A methionine on a helix, with glutamates close by, marks the site this antibody Fv is modelled against on the ribosomal processing cysteine protease Prp from Enterococcus. Nothing here has been assayed: every structure and every effect on binding is a model's prediction.

Target: MIKATFKKNDDYFSSITMNGHAQFSEKGTDIVCAGVSALFITIINELSGEVGVTNSENGQTISFEPTRKNAILLTTLLHGLESIEMQYPENVCVEVIE

Starting Fv: VH: EVQLVESGGGLVQPGGSLRLSCAASGFTSSSYISHWVRQAPGKGLEWVASIVTRSGRTYYADSVKGRFTISADTSKNTAYLQMNSLRAEDTAVYYCARKNPDPDGGAALAYWGQGTLVTVSS VL: DIQMTQSPSSLSASVGDRVTITCRASQSIIDNLAWYQQKPGKAPKLLIYSASNLQSGVPSRFSGSRSGTDFTLTISSLQPEDFATYYCQQILRPPLTFGQGTKVEIK

Structure prediction before any mutation:
């Protein structure tokens, strides 16, 4: 089960936390996990400005500056994960918190 | 046998409230997405709201955002649509719908209820 | 938001005719499109999912196809029970928008 949590401050995203991401290293036995990993990695590698990475028992948190480019990237990531959630609601869970 | 049954429709004045229910039976998964789709008399289909039951994540059409609240009770296999501040343009048959639980069916709405009529008139 | 533009809004046809209905998405949705049939006073019925896959129990005279953002529902030989209104819907992500519908009437 992959859980993606977007933190929204007012009208912009300030972080995303991915839980269950470490399961992708389990040899790609789930194509849904592989697709989520590819999307996530692609998006976070394009973030601009200062980017923080924090690992915890709740997963990996990526924090970033609220630039226009990063806002587009995070909206793109959100839309992609929502599309996967629509097809695989048992495998992917998307949350937006404030 | 898979079945969705809507209830709670009726006649209400503008500014009033109604709560619709969608009772589901024959589904084996507790993790699902419930949808509400409405159809005004003589008009087309309009998606209204969705809820992902596992996360509680909700989605709303702009036309109802802030006035309608979708919820679910997974122990009763029932979804709800709380409709507040009703307007004449909310007059429609309201359908609940779900995707086929088989992933091969995609996100398409394979199951529909019979619909419940909501009339908003002074 | 992804808009679906459906055409024509209505058409008249005879039993046995080949009928084609089109739907255009305002941006790429790949194959994330469904087609529905609705008869008066009834709930919609799923015909096609994932642009081209026939739903179980739907007659083989129905087919769906995609070219880029253009989607087509085809009825190869129209039958009396096929006079109905047809809707497309993008199923990629919310808002899960429908086309405005195409009413198929007897000529």
């Amino acid at each position: 089960m992959i859980k993606a949590t977007f933190k929204k401050n007012d009208d912009y995203f300030s972080s995303i936390t991915m839980n269950g991401h470490a399961q992708f290293s389990e040899k790609g036995t789930d194509i849904v996990c592989a697709g989520v990993s590819a999307l996530f990695i692609t998006i976070i590698n394009e973030l601009s400005g200062e980017v923080g990475v924090t690992n915890s028992e709740n997963g990996q948190t990526i924090s970033f500056e609220p630039t226009r480019k990063n806002a587009i990237l995070l909206t793109t990531l959100l839309h992609g994960l929502e599309s996967i959630e629509m097809q695989y609601p048992e495998n992917v869970c998307v949350e937006v918190i404030e | 046998e898979v079945q969705l049954v809507e209830s709670g429709g009726g006649l209400v004045q503008p500014g009033g409230s109604l709560r619709l229910s969608c009772a589901a039976s024959g589904f084996t998964s507790s993790s699902y997405i419930s949808h509400w789709v409405r159809q005004a008399p003589g008009k087309g289909l309009e998606w209204v709201a969705s809820i992902v039951t596992r996360s509680g994540r909700t989605y709303y059409a702009d036309s109802v955002k802030g006035r309608f609240t979708i919820s679910a009770d997974t122990s009763k296999n029932t979804a709800y649509l709380q409709m507040n501040s009703l307007r004449a343009e909310d007059t429609a048959v309201y359908y609940c719908a779900r995707k086929n639980p088989d992933p091969d069916g995609g996100a398409a709405l394979a199951y529909w209820g019979q619909g419940t009529l909501v009339t908003v008139s002074s | 938001d992804i808009q679906m533009t459906q055409s024509p809004s209505s058409l008249s046809a005879s039993v046995g005719d080949r009928v084609t209905i089109t739907c255009r998405a305002s941006q790429s949705i790949i194959d994330n499109l469904a087609w529905y049939q609705q008869k008066p006073g009834k709930a919609p019925k799923l015909l096609i999912y994932s642009a081209s896959n026939l739903q179980s129990g739907v007659p083989s005279r129905f087919s769906g196809s995609r070219s880029g953002t253009d989607f087509t529902l085809t009825i190869s030989s129209l039958q009396p029970e096929d006079f109905a209104t047809y809707y497309c819907q993008q199923i990629l992500r919310p808002p899960l928008t429908f086309g405005q519908g195409t009413k198929v009437e007897i000529k």

Numbering is sequential along each chain. Antibody residues carry VH or VL, and all others belong to the target.

At the start, that methionine, Met86, lies among VH Ile33, VH Tyr59, VH Ala107 and VL Pro94. Its helix also presents His79 and Ser83 to CDR-L3, and Glu82 and Glu85 to CDR-H2. CDR-H1 meets Pro89 and Glu90 in the following loop, while CDR-H2 extends to Met1 and the strand residue Cys93.

In round 1, VH Ser31→Ala + VH Ile33→Tyr is predicted to improve binding and becomes the current lead. Both sit in CDR-H1. The tyrosine keeps the isoleucine's contacts with Met86 and Pro89 and adds packing and a hydrogen bond to Glu85, which VH Tyr59 gives up. The alanine, like the serine, only grazes Pro89 and Glu90, but neighbouring VH Ser30 now hydrogen-bonds to Glu90. Either substitution could be responsible.

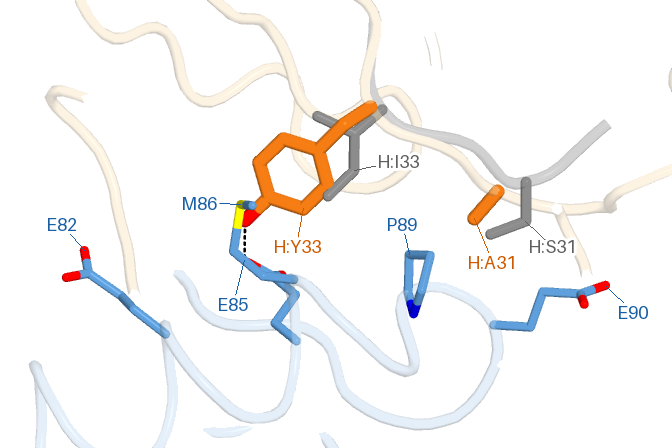
VH Ser31→Ala + VH Ile33→Tyr near Glu85, Met86, Pro89 and Glu90, with old side chains gray, new ones orange and target residues blue. In every panel, a dashed line is a polar contact in that particular model; the text counts only contacts that most of the models share.

Round 2, VH Pro103→Ala, is predicted to impair binding and is dropped. The CDR-H3 proline rests against Tyr88, whereas the alanine makes no lasting contact, and VH Lys99 stops packing against Gln87. A new backbone hydrogen bond from VH Ala107 to Gln87 apparently cannot compensate.

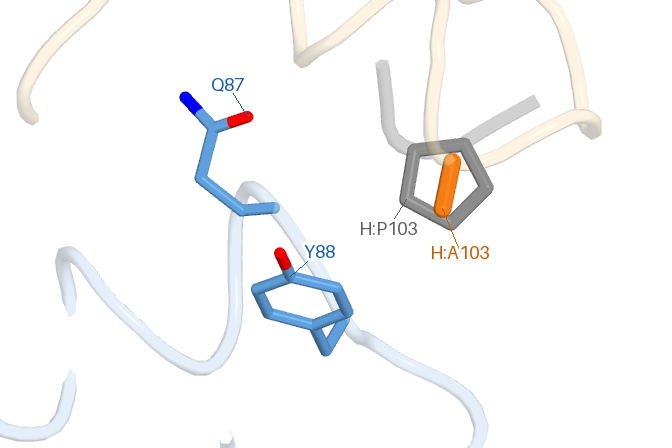
VH Pro103→Ala beside Gln87 and Tyr88.

VL Leu92→Lys + VL Leu96→Gln, in round 3, is predicted to diminish binding sharply. In the current lead's CDR-L3, VL Leu92 makes a backbone hydrogen bond to Ser83 and VL Leu96 lies against Met86. The variant cannot be placed reliably, so it is only an inference that polar side chains suit the methionine's surroundings poorly.

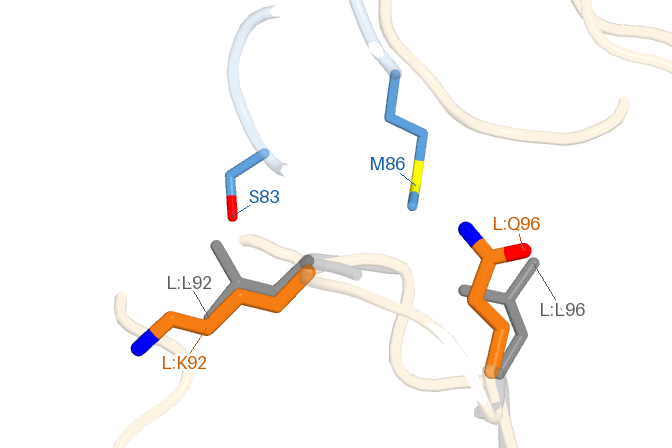
VL Leu92→Lys + VL Leu96→Gln with Ser83 and Met86.

Round 4 brings VH Arg54→Tyr + VH Lys99→Met, which is predicted to impair binding severely. The CDR-H2 arginine normally lies along Met1 and Cys93, and the CDR-H3 lysine against Gln87. Removing positive charges near an acidic surface may be costly, but the new pose is too uncertain to read.

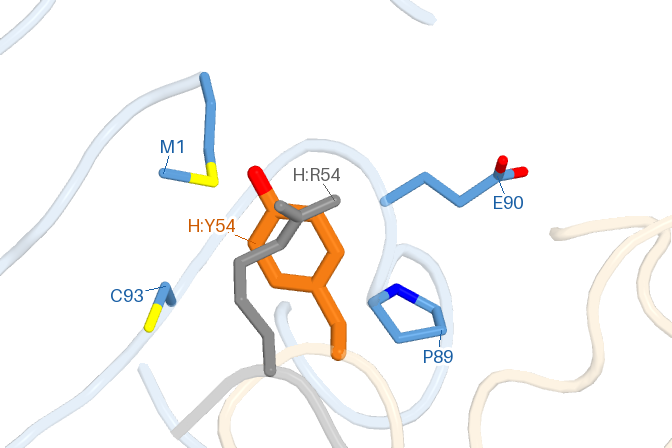
VH Arg54→Tyr, laid onto the earlier design's pose, near Met1, Glu90 and Cys93.

In round 5, VH Tyr33→Ile + VL Pro94→Trp is predicted to boost binding. The restored isoleucine holds Met86 and Pro89 but lets go of Glu85, and hydrogen bonding to Glu90 passes from VH Ser30 to VH Ser29. In CDR-L3, where proline touches only Met86, the broad indole covers Glu82 too. That extra surface is a plausible source of the gain, though it is not tested alone. The current lead now carries VH Ala31 and VL Trp94.

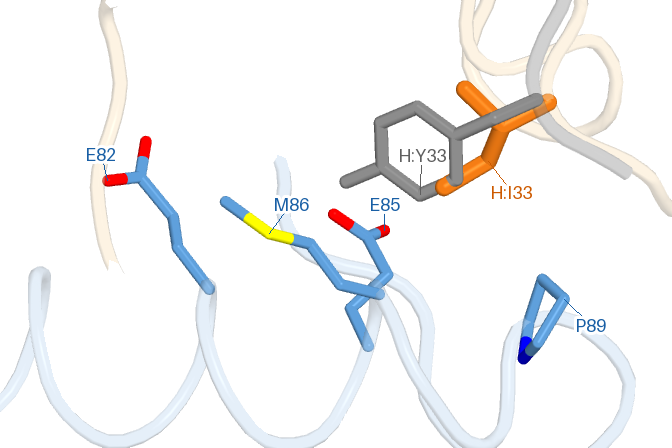
VH Tyr33→Ile beside Glu85, Met86 and Pro89.

VL Ile91→Val, in round 6, leaves predicted binding essentially unchanged. Either side chain merely brushes Met86 from CDR-L3, so the missing methyl group seems to matter little. The isoleucine stays.

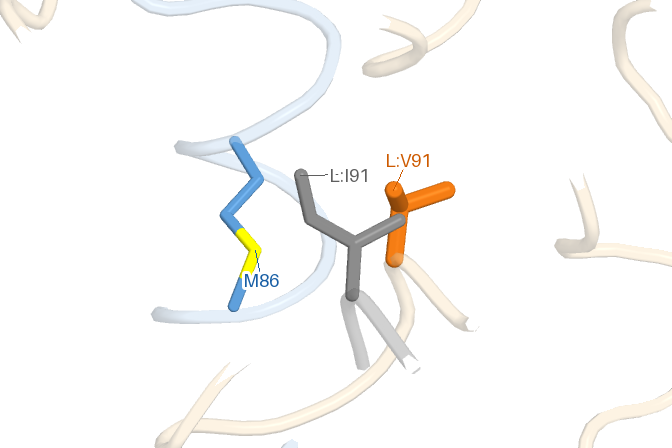
VL Ile91→Val next to Met86.

Round 7, VH Arg54→Ile + VH Ser55→Arg, is predicted to diminish binding greatly. Isoleucine still meets Met1 and Cys93 but cannot make the arginine's hydrogen bond to the Glu90 backbone. The new arginine, replacing a serine that skims the strand, lies against Lys3, Cys93 and Glu95 and bonds to Thr5. The lost bond, or added bulk and charge beside Lys3, may outweigh these contacts.

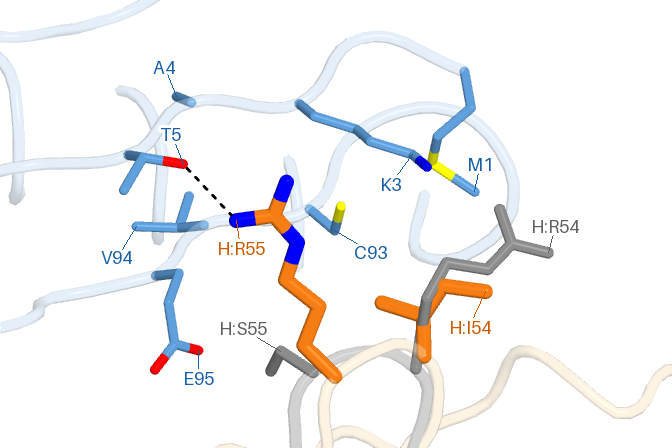
VH Arg54→Ile + VH Ser55→Arg among Met1, Lys3, Thr5, Cys93 and Glu95.

In round 8, VH Val52→Asn is predicted to impair binding markedly. This CDR-H2 valine packs against Glu85, and asparagine hydrogen-bonds to it instead. Meanwhile VH Tyr59 loses Glu82 and VH Arg54 loses Cys93. The new bond probably fails to repay the cost of burying an amide and unsettling its neighbours.

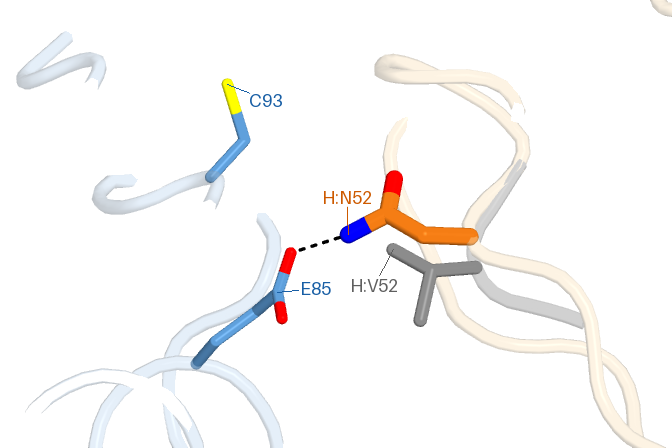
VH Val52→Asn with Glu85 and Cys93.

VH Tyr59→Arg follows in round 9 and is predicted to diminish binding. The CDR-H2 tyrosine both packs against Glu82 and hydrogen-bonds to it, while arginine offers a salt bridge. VL Leu92 also loses its bond to Ser83, and VL Leu96 its contact with Met86. Charge pairing seems a poor exchange for the ring's fit.

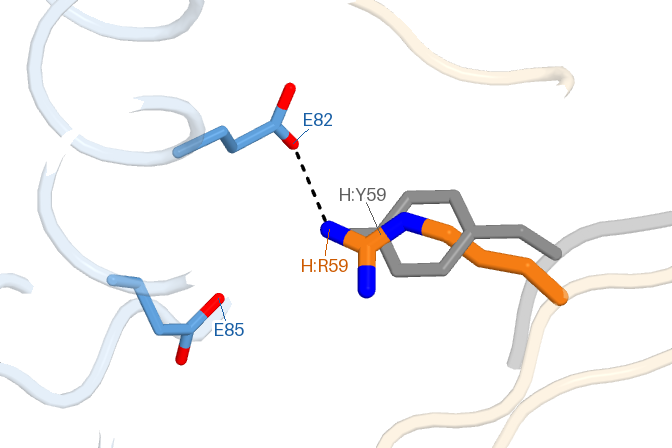
VH Tyr59→Arg near Glu82 and Glu85.

Round 10 combines VH Val52→Phe + VL Ile91→Gly, and is predicted to impair binding heavily. Phenylalanine reaches beyond Glu85 to Met86 and Pro89, while glycine, like isoleucine, hardly meets Met86. The contacts do not explain the loss, although the ring may crowd the site or glycine may loosen CDR-L3.

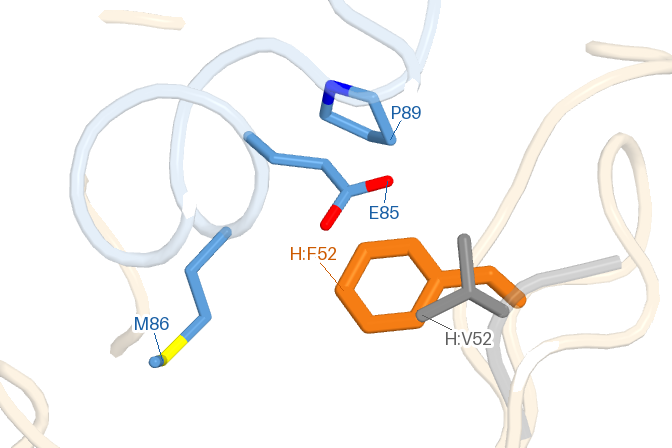
VH Val52→Phe against Glu85, Met86 and Pro89.

In round 11, VH Val52→Tyr + VH Arg57→Asp is predicted to diminish binding steeply. In the current lead, this CDR-H2 arginine forms a salt bridge with Glu82 and lies across Glu95 and Val96. Aspartate would probably repel those glutamates, and tyrosine may be too large beside Glu85, but the variant yields no trustworthy pose.

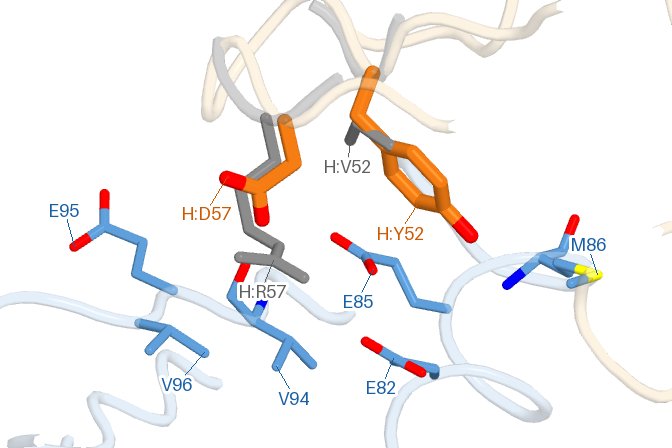
VH Val52→Tyr + VH Arg57→Asp with Glu82, Glu85, Glu95 and Val96.

VH Arg54→Lys + VH Lys99→Asn, in round 12, is predicted to impair binding strongly. The new lysine keeps the charge and the Met1 contact, but loses Cys93 and the Glu90 backbone. The shorter asparagine gives up both packing against Gln87 and a hydrogen bond to its backbone, and VH Pro103 leaves Tyr88. Reach and hydrogen-bond geometry may matter at either position.

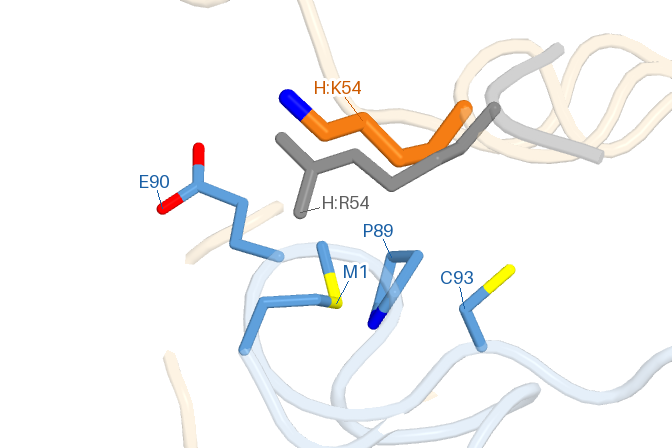
VH Arg54→Lys near Met1, Glu90 and Cys93.

Round 13, VH Arg54→Phe + VH Ser55→Ala, is predicted to diminish binding substantially. The ring preserves packing against Met1 and Cys93, and alanine settles against Cys93. However, the bond to the Glu90 backbone goes, as do those from VH Tyr59 to Glu82 and VL Leu92 to Ser83. Nonpolar contact alone appears insufficient here.

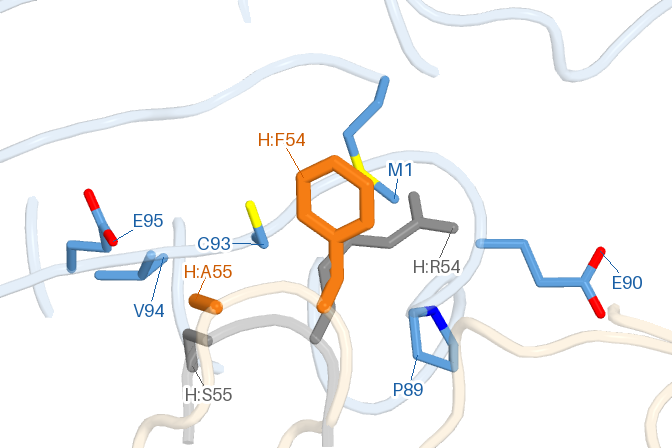
VH Arg54→Phe + VH Ser55→Ala beside Met1, Glu90 and Cys93.

In round 14, VH Ser55→Tyr is predicted to impair binding severely. Where serine skims the strand, tyrosine presses against Met1, Lys3 and Cys93. VH Tyr59 gains a bond to Glu85 but stops packing against Glu82, and VL Leu92 loses its bond to Ser83. Bulk at this edge may shift the Fv's seating on the helix.

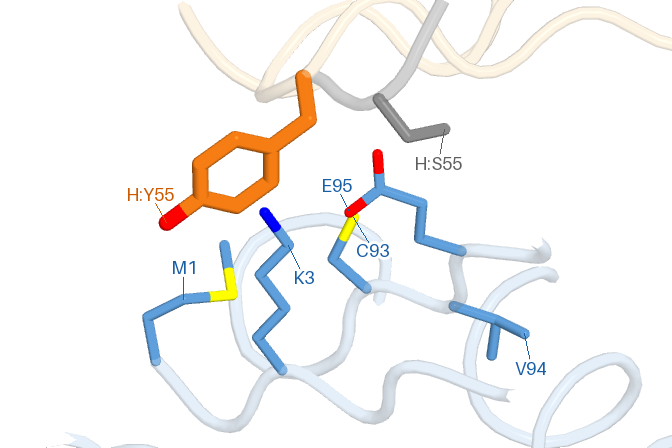
VH Ser55→Tyr with Met1, Lys3 and Cys93.

Round 15 applies VH Pro103→Ala to the current lead from round 5, and predicted binding holds about level. The proline's backbone hydrogen bond to Gln87 goes, but this time alanine stays against Tyr88, which may explain the difference from round 2. The proline is retained.

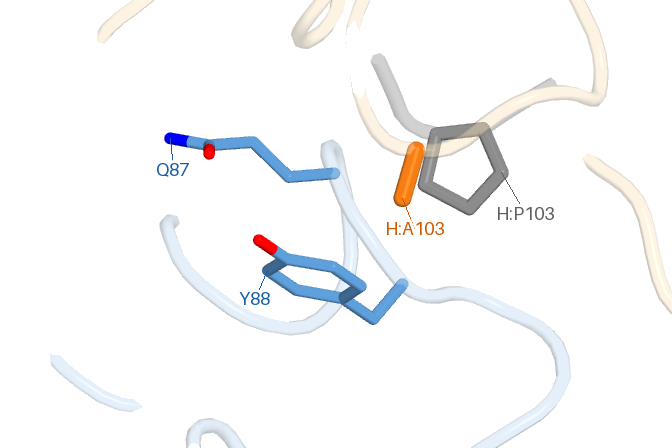
VH Pro103→Ala near Gln87 and Tyr88.

VL Ile30→Ser, in round 16, is predicted to boost binding and is carried forward. Neither residue makes a persistent target contact from this CDR-L1 position, so the contacts leave the gain unexplained.

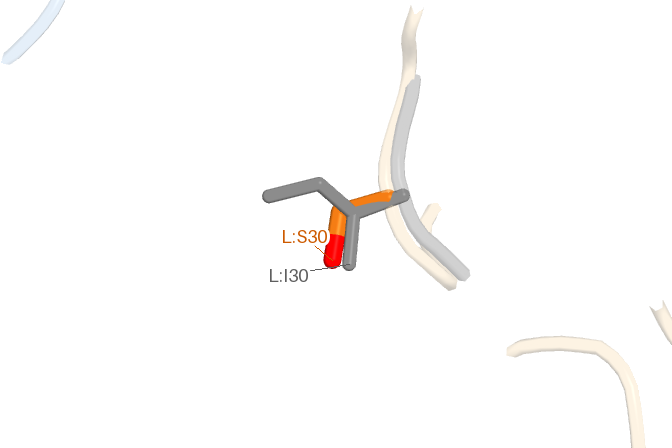
VL Ile30→Ser, with no target residue close enough to draw.

The best design overall is this one, carrying VH Ser31→Ala + VL Ile30→Ser + VL Pro94→Trp. Together these substitutions are predicted to improve binding greatly over the start, and the interface is modelled with confidence.

Final Fv: VH: EVQLVESGGGLVQPGGSLRLSCAASGFTSSAYISHWVRQAPGKGLEWVASIVTRSGRTYYADSVKGRFTISADTSKNTAYLQMNSLRAEDTAVYYCARKNPDPDGGAALAYWGQGTLVTVSS VL: DIQMTQSPSSLSASVGDRVTITCRASQSISDNLAWYQQKPGKAPKLLIYSASNLQSGVPSRFSGSRSGTDFTLTISSLQPEDFATYYCQQILRWPLTFGQGTKVEIK

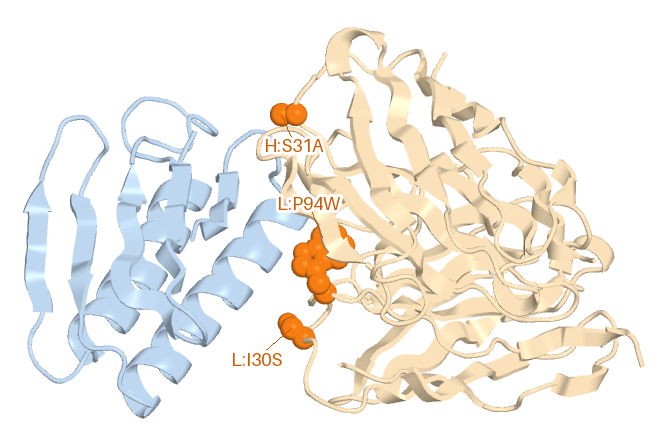
The final complex, with the target pale blue, the Fv pale orange and side chains that differ from the start as orange spheres.

The predictions favor a nonpolar enclosure for Met86, built from VH Ile33, VH Ala107, VL Leu96 and a broad aromatic, VL Trp94. Around it they favor compact, nonpolar VH Val52 against Glu85, and both the ring of VH Tyr59 and the charge of VH Arg57 at Glu82. Small CDR-H1 residues meet Glu90, and VH Pro103 maintains contact with Tyr88. The long, basic VH Arg54 at Met1 and Cys93 and VH Lys99 at Gln87 look worth keeping, although they, like VH Arg57 and VL Leu96, are only ever replaced in pairs of substitutions.

The predictions disfavor bulk in place of VH Ser55, a polar or possibly a large residue in place of VH Val52, and probably an acid facing Glu82. On this surface, an added contact is usually predicted to be a poor bargain when it loosens the existing hold on Glu82 and Ser83.